Biochemist: The starting design is a 78-residue minibinder against a bacterial allophanate hydrolase C-terminal domain-containing protein.

Target: MYPRSVNTLVGPGHSDSLPAAIARTVPDVVRVAVVGAHLSGQPLNVELVSRGGVLVSETATAGAYRLFALDTVPAKPGLVRDVGGKEVEAEVWELPVAGFGDFVASLPAPMAIGSVELADGTWVSGFTCERHALEGAEDITAFGGWRAFLGRAE

Starting binder: SKEEATYLYYAIMLILYQMYGELYAEHREVVEKLKKGEGDEKALKKRLKELDAQIDALDEAHYAVQKAFLAIMAKLSQ

The predicted pose of the binder on its target:
């Protein structure tokens, strides 16, 4: 429930800029769900750690997600909410706000940060992809997660 | 600054997350009622279509906010 427009965030007697007023009301850390190359033990996990990321939960998405193997270099999954979806293995990381901003700004197309529902019903920022990248991509939802998919051959 | 832009982006995202939670909670309730044959089927199907449209609009808003944030961050990096 919004009490008012953004002007309500600047209290009486304050002359704070809008961004500074917002910083007083938002957490200093951001939770991000990752499902692919940023998982623990995966090649891009360092992008979270180097930005101050800390693993806080080993969990899954809600049972409404499909996972696809994208034709990218390096290989990455695409996560999408769709009919016939399942729980997909996920990790939740916390990043300082500045680290989160740099992380989001560094994502290559077709990767994006979207809204992801976790198995416990909470919504967080999560690693997704633009839907056009899914054209022709292999549906790997049955594996239950990216790491399980990568381990399928051996 | 990049940090200030990120706080604004995240504040908007938190609002969108609350809206997603509310829309999908009702979406699940409507789907369950249709599966059980409970209530007015025509009204429930109409409501489901309305919810789908609202979720689509929310997805568009989310994408637009992210694009705006990326543009701001790119400009601040120059």
């Amino acid at each position: 429930m919004y009490p008012r427009s953004v002007n309500t965030l600047v209290g009486p007697g304050h002359s704070d800029s809008l961004p500074a007023a917002i910083a007083r009301t938002v957490p200093d850390v951001v939770r991000v769900a990752v499902v692919g190359a940023h998982l623990s033990g995966q090649p891009l996990n360092v992008e979270l750690v180097s930005r101050g990321g800390v693993l806080v939960s080993e969990t899954a998405t809600a049972g409404a997600y499909r996972l696809f193997a994208l034709d990218t270099v390096p290989a990455k999954p695409g996560l999408v909410r769709d009919v016939g979806g399942k729980e997909v293995e996920a990790e939740v990381w916390e990043l300082p706000v500045a680290g989160f901003g740099d992380f989001v700004a560094s994502l290559p197309a077709p990767m994006a940060i979207g809204s992801v529902e976790l198995a416990d019903g909470t919504w967080v920022s999560g690693f997704t992809c633009e839907r056009h990248a899914l054209e022709g991509a292999e549906d790997i939802t049955a594996f239950g997660g990216w790491r399980a998919f990568l381990g399928r051959a051996e | 600054s990049k940090e200030e832009a990120t706080y604004l982006y995240y504040a908007i995202m938190l609002i969108l997350y609350q809206m997603y939670g509310e829309l999908y909670a009702e979406h699940r309730e409507v789907v369950e009622k249709l599966k059980k044959g409970e209530g007015d089927e025509k009204a429930l199907k109409k409501r489901l279509k309305e919810l789908d449209a609202q979720i689509d609009a929310l997805d568009e808003a989310h994408y637009a906010v992210q694009k705006a944030f990326l543009a701001i961050m790119a400009k601040l990096s120059q």

How does it sit?

Structural biologist: Every structure and outcome here is computed, with no measurement behind it. The binder's first helix runs from target Ile22 and Val97 to the strands bearing Ser115 and Trp123. Its second covers target Gly101, Val104 and Ala105 and reaches Ile113. Each candidate is compared with the template, the best design so far.

Biochemist: Binder Tyr7 touches target Ala23, Val26 and Val97 and hydrogen-bonds to Asp28. What does Y7E do?

Structural biologist: Predicted binding is about the same, so the template stays. Glutamate keeps only target Ala23, suggesting the ring's contacts add little.

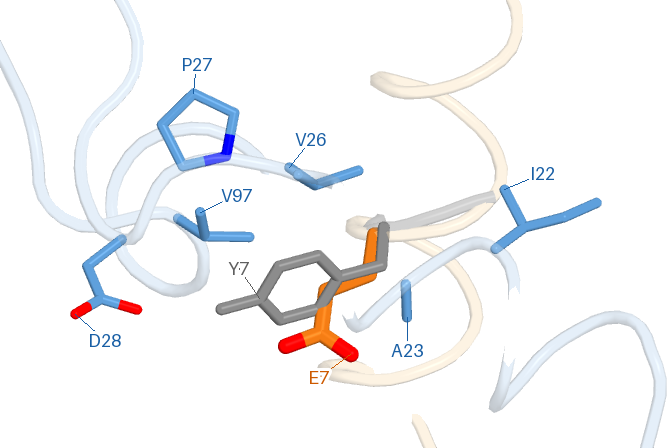
Y7E, old side chain gray and new orange, with target Ala23, Val26, Asp28 and Val97 in blue. Dashes in these pictures mark polar contacts in a single prediction; the text follows the consensus of the predictions, so the two can differ.

Biochemist: And Y17N? Binder Tyr17 lies against target Ser115, Trp123, Val124 and Ser125, hydrogen-bonding to the last.

Structural biologist: The predicted effect is positive, making this the template. Asparagine hydrogen-bonds to target Ser115 and still meets Trp123 and Val124; a compact polar group may fit these strands better. Elsewhere, binder Lys2 gains a salt bridge to target Asp102, and binder Tyr10 bonds to target Arg31's backbone.

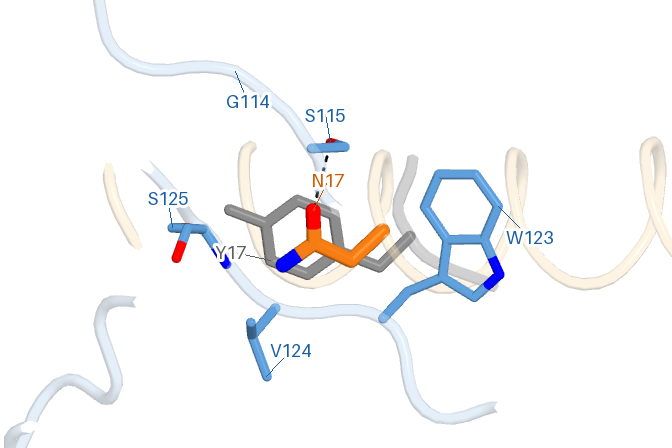
Y17N beside target Ser115, Trp123, Val124 and Ser125.

Biochemist: Binder Tyr7 now contacts target Val26, Asp28 and Val97. What about Y7L?

Structural biologist: The predicted effect is neutral, and tyrosine stays. Leucine touches only target Val97 and binder Lys2 loses its salt bridge, apparently at little cost.

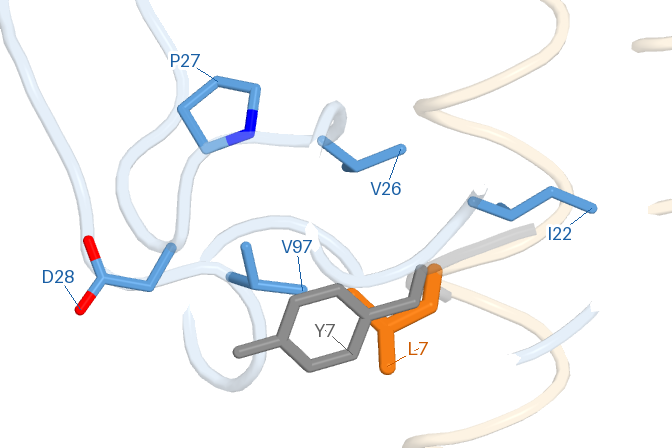
Y7L near target Val26, Asp28 and Val97.

Biochemist: N17S shortens the binder asparagine that meets target Ser115, Trp123 and Val124. How does it fare?

Structural biologist: It is predicted to bind more weakly and is dropped. Serine keeps the bond to target Ser115 but loses the packing, the likely cause. Binder Lys2's salt bridge also goes, but Y7L tolerates that.

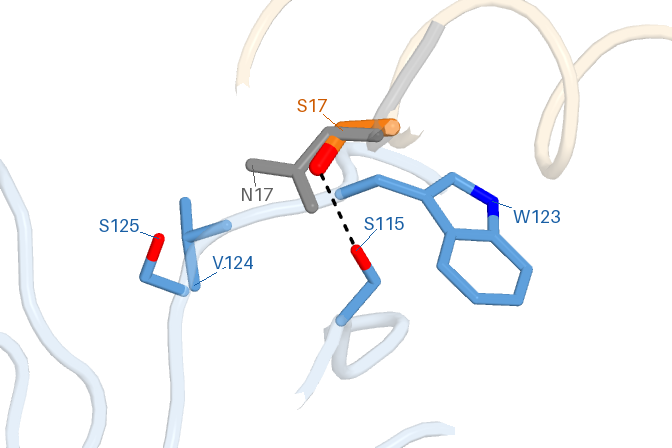
N17S with target Ser115, Trp123 and Val124.

Biochemist: What of Y7E on this template, replacing the ring against target Val26, Asp28 and Val97?

Structural biologist: Predicted binding holds level, so the template stands. Glutamate retains target Val97, and binder Lys2's bridge disappears. New packing, including binder Tyr10 against target Phe100, may compensate.

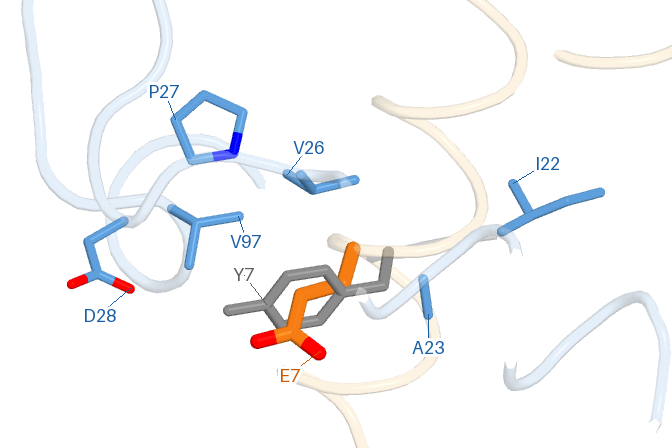
Y7E near target Val26, Asp28 and Val97.

Biochemist: In the binder's second helix, Gln66 hydrogen-bonds to target Ile113's backbone. What happens with Q66F?

Structural biologist: This candidate is predicted to bind more tightly and becomes the template. Phenylalanine settles against target Val104, Ala112 and Ile113, and covering that nonpolar patch probably outweighs the lost bond. Among other shifts, binder His62 and Tyr63 gain hydrogen bonds to target Ser115 and Glu130, respectively.

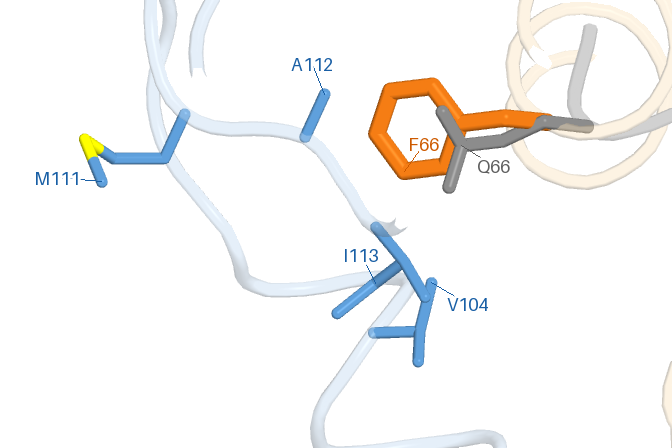
Q66F with target Val104, Ala112 and Ile113.

Biochemist: And N17F, where the binder's amide meets target Ser115, Trp123 and Val124?

Structural biologist: The predicted effect is strongly negative, so asparagine stays. No reliable binding arrangement emerges. Plausibly, a bulky ring unable to hydrogen-bond suits this spot poorly.

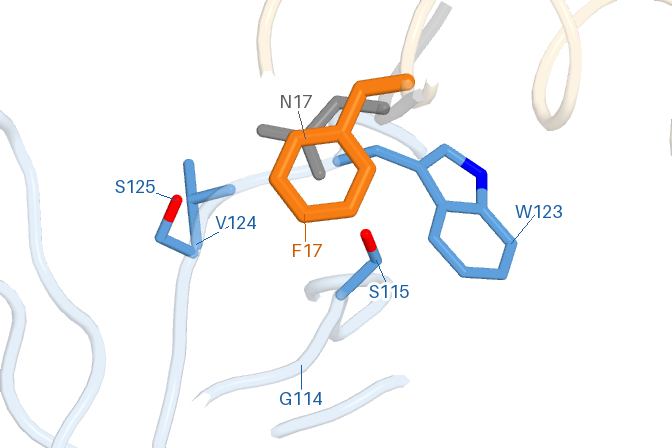
N17F laid onto the template's pose, near target Ser115, Trp123 and Val124.

Biochemist: Binder Tyr63 touches and hydrogen-bonds to target Glu130. What does Y63L change?

Structural biologist: Little in predicted binding, and the swap is set aside. Leucine only grazes target Ala112 and Glu130, so that bond seems dispensable.

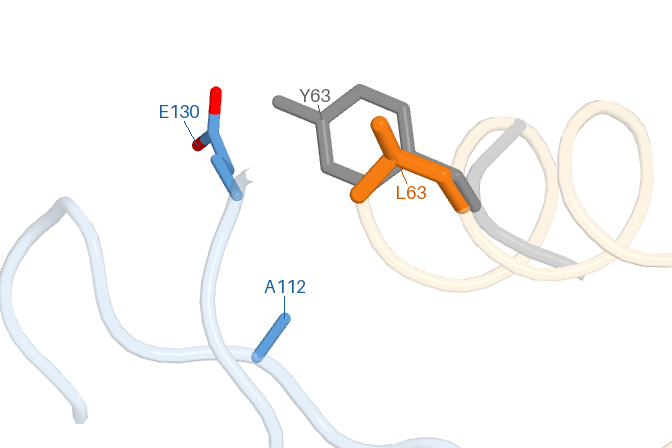
Y63L beside target Ala112 and Glu130.

Biochemist: Binder Tyr24 rests on target Arg81 and Trp123. How about Y24Q?

Structural biologist: Here the predicted effect is negative, so tyrosine remains. Glutamine touches both partners, but a ring probably packs better against their flat groups. Binder Tyr7 also loses its bond to target Asp28.

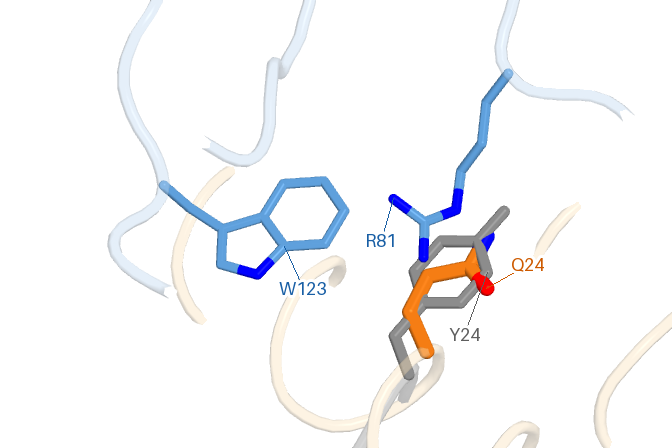
Y24Q with target Arg81 and Trp123.

Biochemist: With binder Phe66 present, what does Y7E do? The tyrosine still meets target Val26, Asp28 and Val97.

Structural biologist: Predicted binding is essentially unchanged, and the template is kept. Glutamate merely brushes target Val97, again suggesting a permissive position.

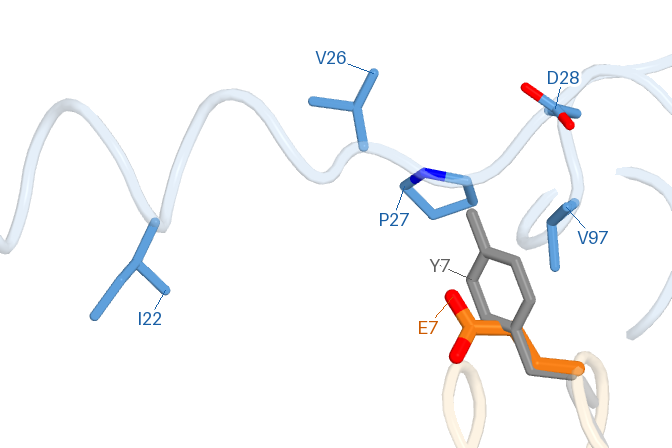
Y7E beside target Val26, Asp28 and Val97.

Biochemist: Y24M puts methionine where the binder's ring meets target Arg81 and Trp123. The result?

Structural biologist: The candidate is predicted to bind more weakly and is discarded. Both contacts persist, so they alone don't explain it. As with glutamine, a flexible chain may be a poor substitute for an aromatic face.

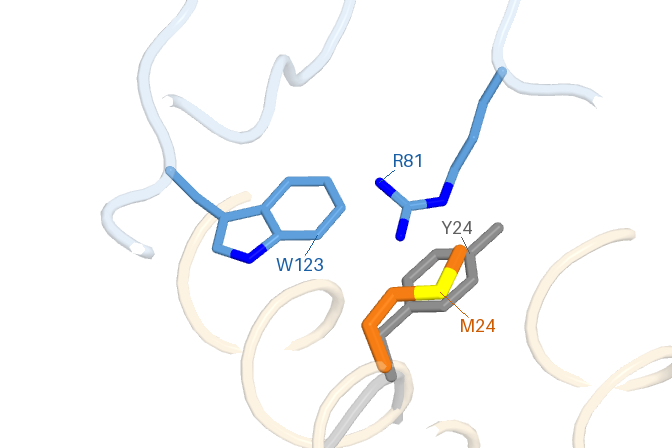
Y24M with target Arg81 and Trp123.

Biochemist: Binder Met13 touches target Ser125. What follows from M13Y?

Structural biologist: It is predicted to bind far more weakly and is not kept. There is no trustworthy pose to inspect, though the rigid ring may be too large here.

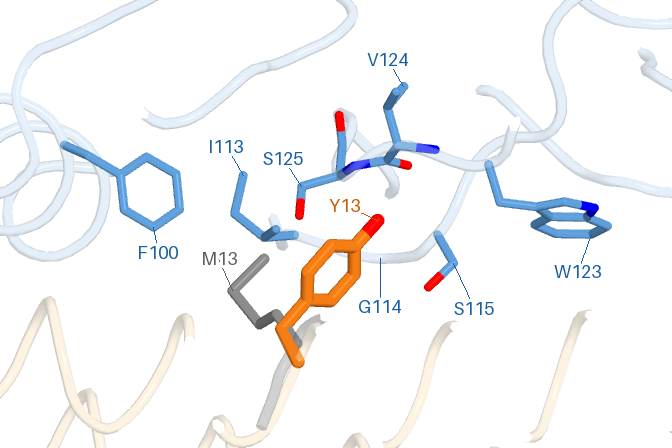
M13Y laid onto the template's pose, near target Phe100, Ile113 and Ser125.

Biochemist: And M13L, replacing that same methionine against target Ser125?

Structural biologist: The predicted effect is positive, and leucine joins the template. It contacts target Phe100 and Ile113, hydrophobic partners that likely suit its compact, branched shape. Binder His62 and Tyr63 also gain packing against target Ile113 and Ala112, respectively.

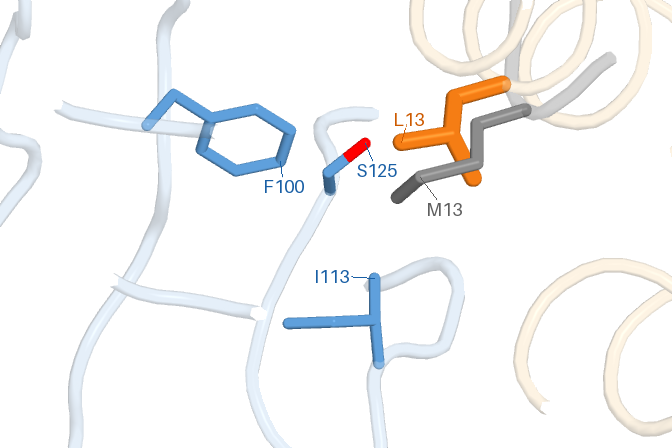
M13L with target Phe100, Ile113 and Ser125.

Biochemist: Binder Asn17 still bonds to target Ser115 and touches Trp123 and Val124. What about N17H?

Structural biologist: Asparagine stays, because the predicted effect is negative. Histidine hydrogen-bonds to both target Ser115 and Ser125, but binder Leu13 loses target Ile113, and binder Tyr10 loses its backbone bond. The ring's bulk may unsettle neighbouring contacts.

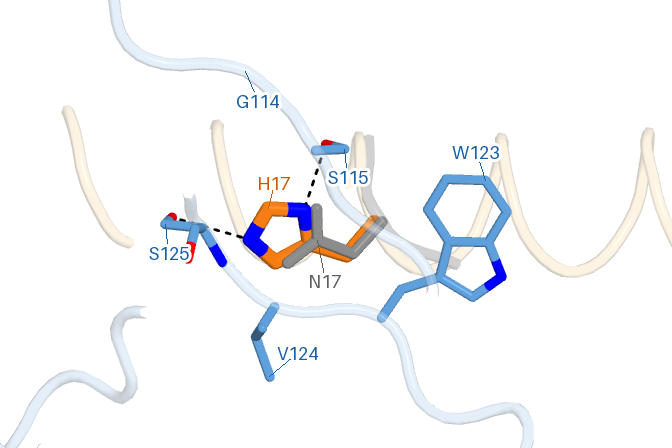
N17H beside target Ser115, Trp123, Val124 and Ser125.

Biochemist: Binder Leu14 just skims target Val26 and Pro27. How does L14I compare?

Structural biologist: It is predicted to bind about equally, so leucine remains. Isoleucine rests on target Val26, while binder Tyr10 moves its backbone bond from target Arg31 to Val29, apparently an even trade.

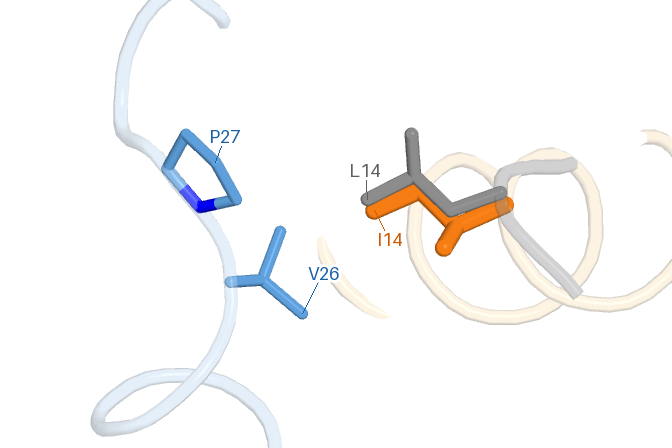
L14I near target Val26 and Pro27.

Biochemist: Binder Tyr10 lies against target Val26 and Val30 and bonds to Arg31's backbone. And Y10F?

Structural biologist: The predicted effect is neutral, leaving the template intact. Phenylalanine adds target Pro27, Val29 and Val97 to its contacts, perhaps offsetting the hydrogen bonds lost here and at binder Tyr7.

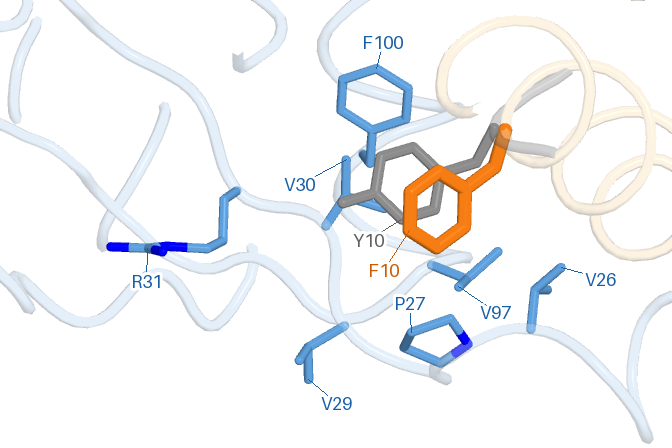
Y10F with target Val26, Pro27, Val29, Val30, Arg31 and Val97.

Biochemist: Binder Arg28 forms a salt bridge with target Glu117 but sits near target Arg81. What does R28L do?

Structural biologist: Predicted binding hardly moves, so arginine stays. Leucine makes no lasting target contact; losing an attraction and a repulsion together may cancel out.

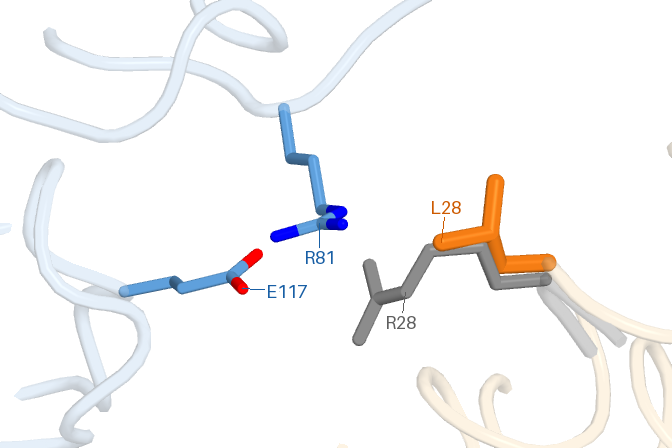
R28L near target Arg81 and Glu117.

Biochemist: Which candidate ranks highest overall?

Structural biologist: The one carrying M13L/Y17N/Q66F. It has a confidently modelled interface and is predicted to bind far more tightly than the start.

Final binder: SKEEATYLYYAILLILNQMYGELYAEHREVVEKLKKGEGDEKALKKRLKELDAQIDALDEAHYAVFKAFLAIMAKLSQ

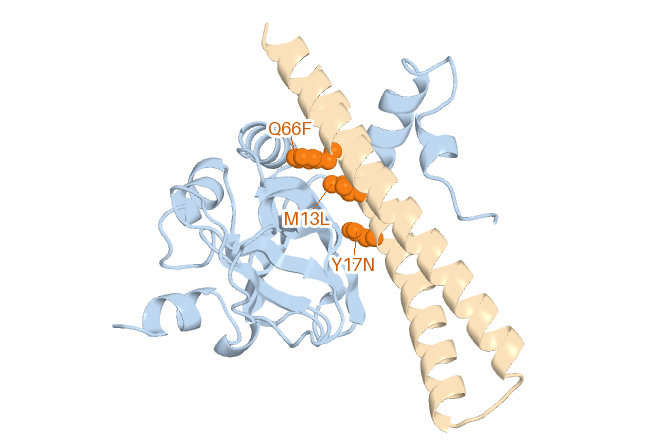
The final complex, target pale blue and binder pale orange, with the M13L/Y17N/Q66F side chains as orange spheres.

Biochemist: What does this target want from a binder?

Structural biologist: The predictions favor hydrophobic cover for target Phe100, Val104, Ala112 and Ile113, supplied by binder Leu13 and Phe66. Beside target Ser115 they favor binder Asn17, which both hydrogen-bonds and packs, and against target Arg81 and Trp123, aromatic binder Tyr24. Binder Phe69, Leu70 and Met73 cover the target helix around Val104, though no swap tests them.

Binder positions 7, 10, 14, 28 and 63 tolerate the swaps tried. On the binder, the predictions argue against tyrosine at 13, flexible chains at 24, and either a short serine or a ring at 17, even a ring that adds hydrogen bonds.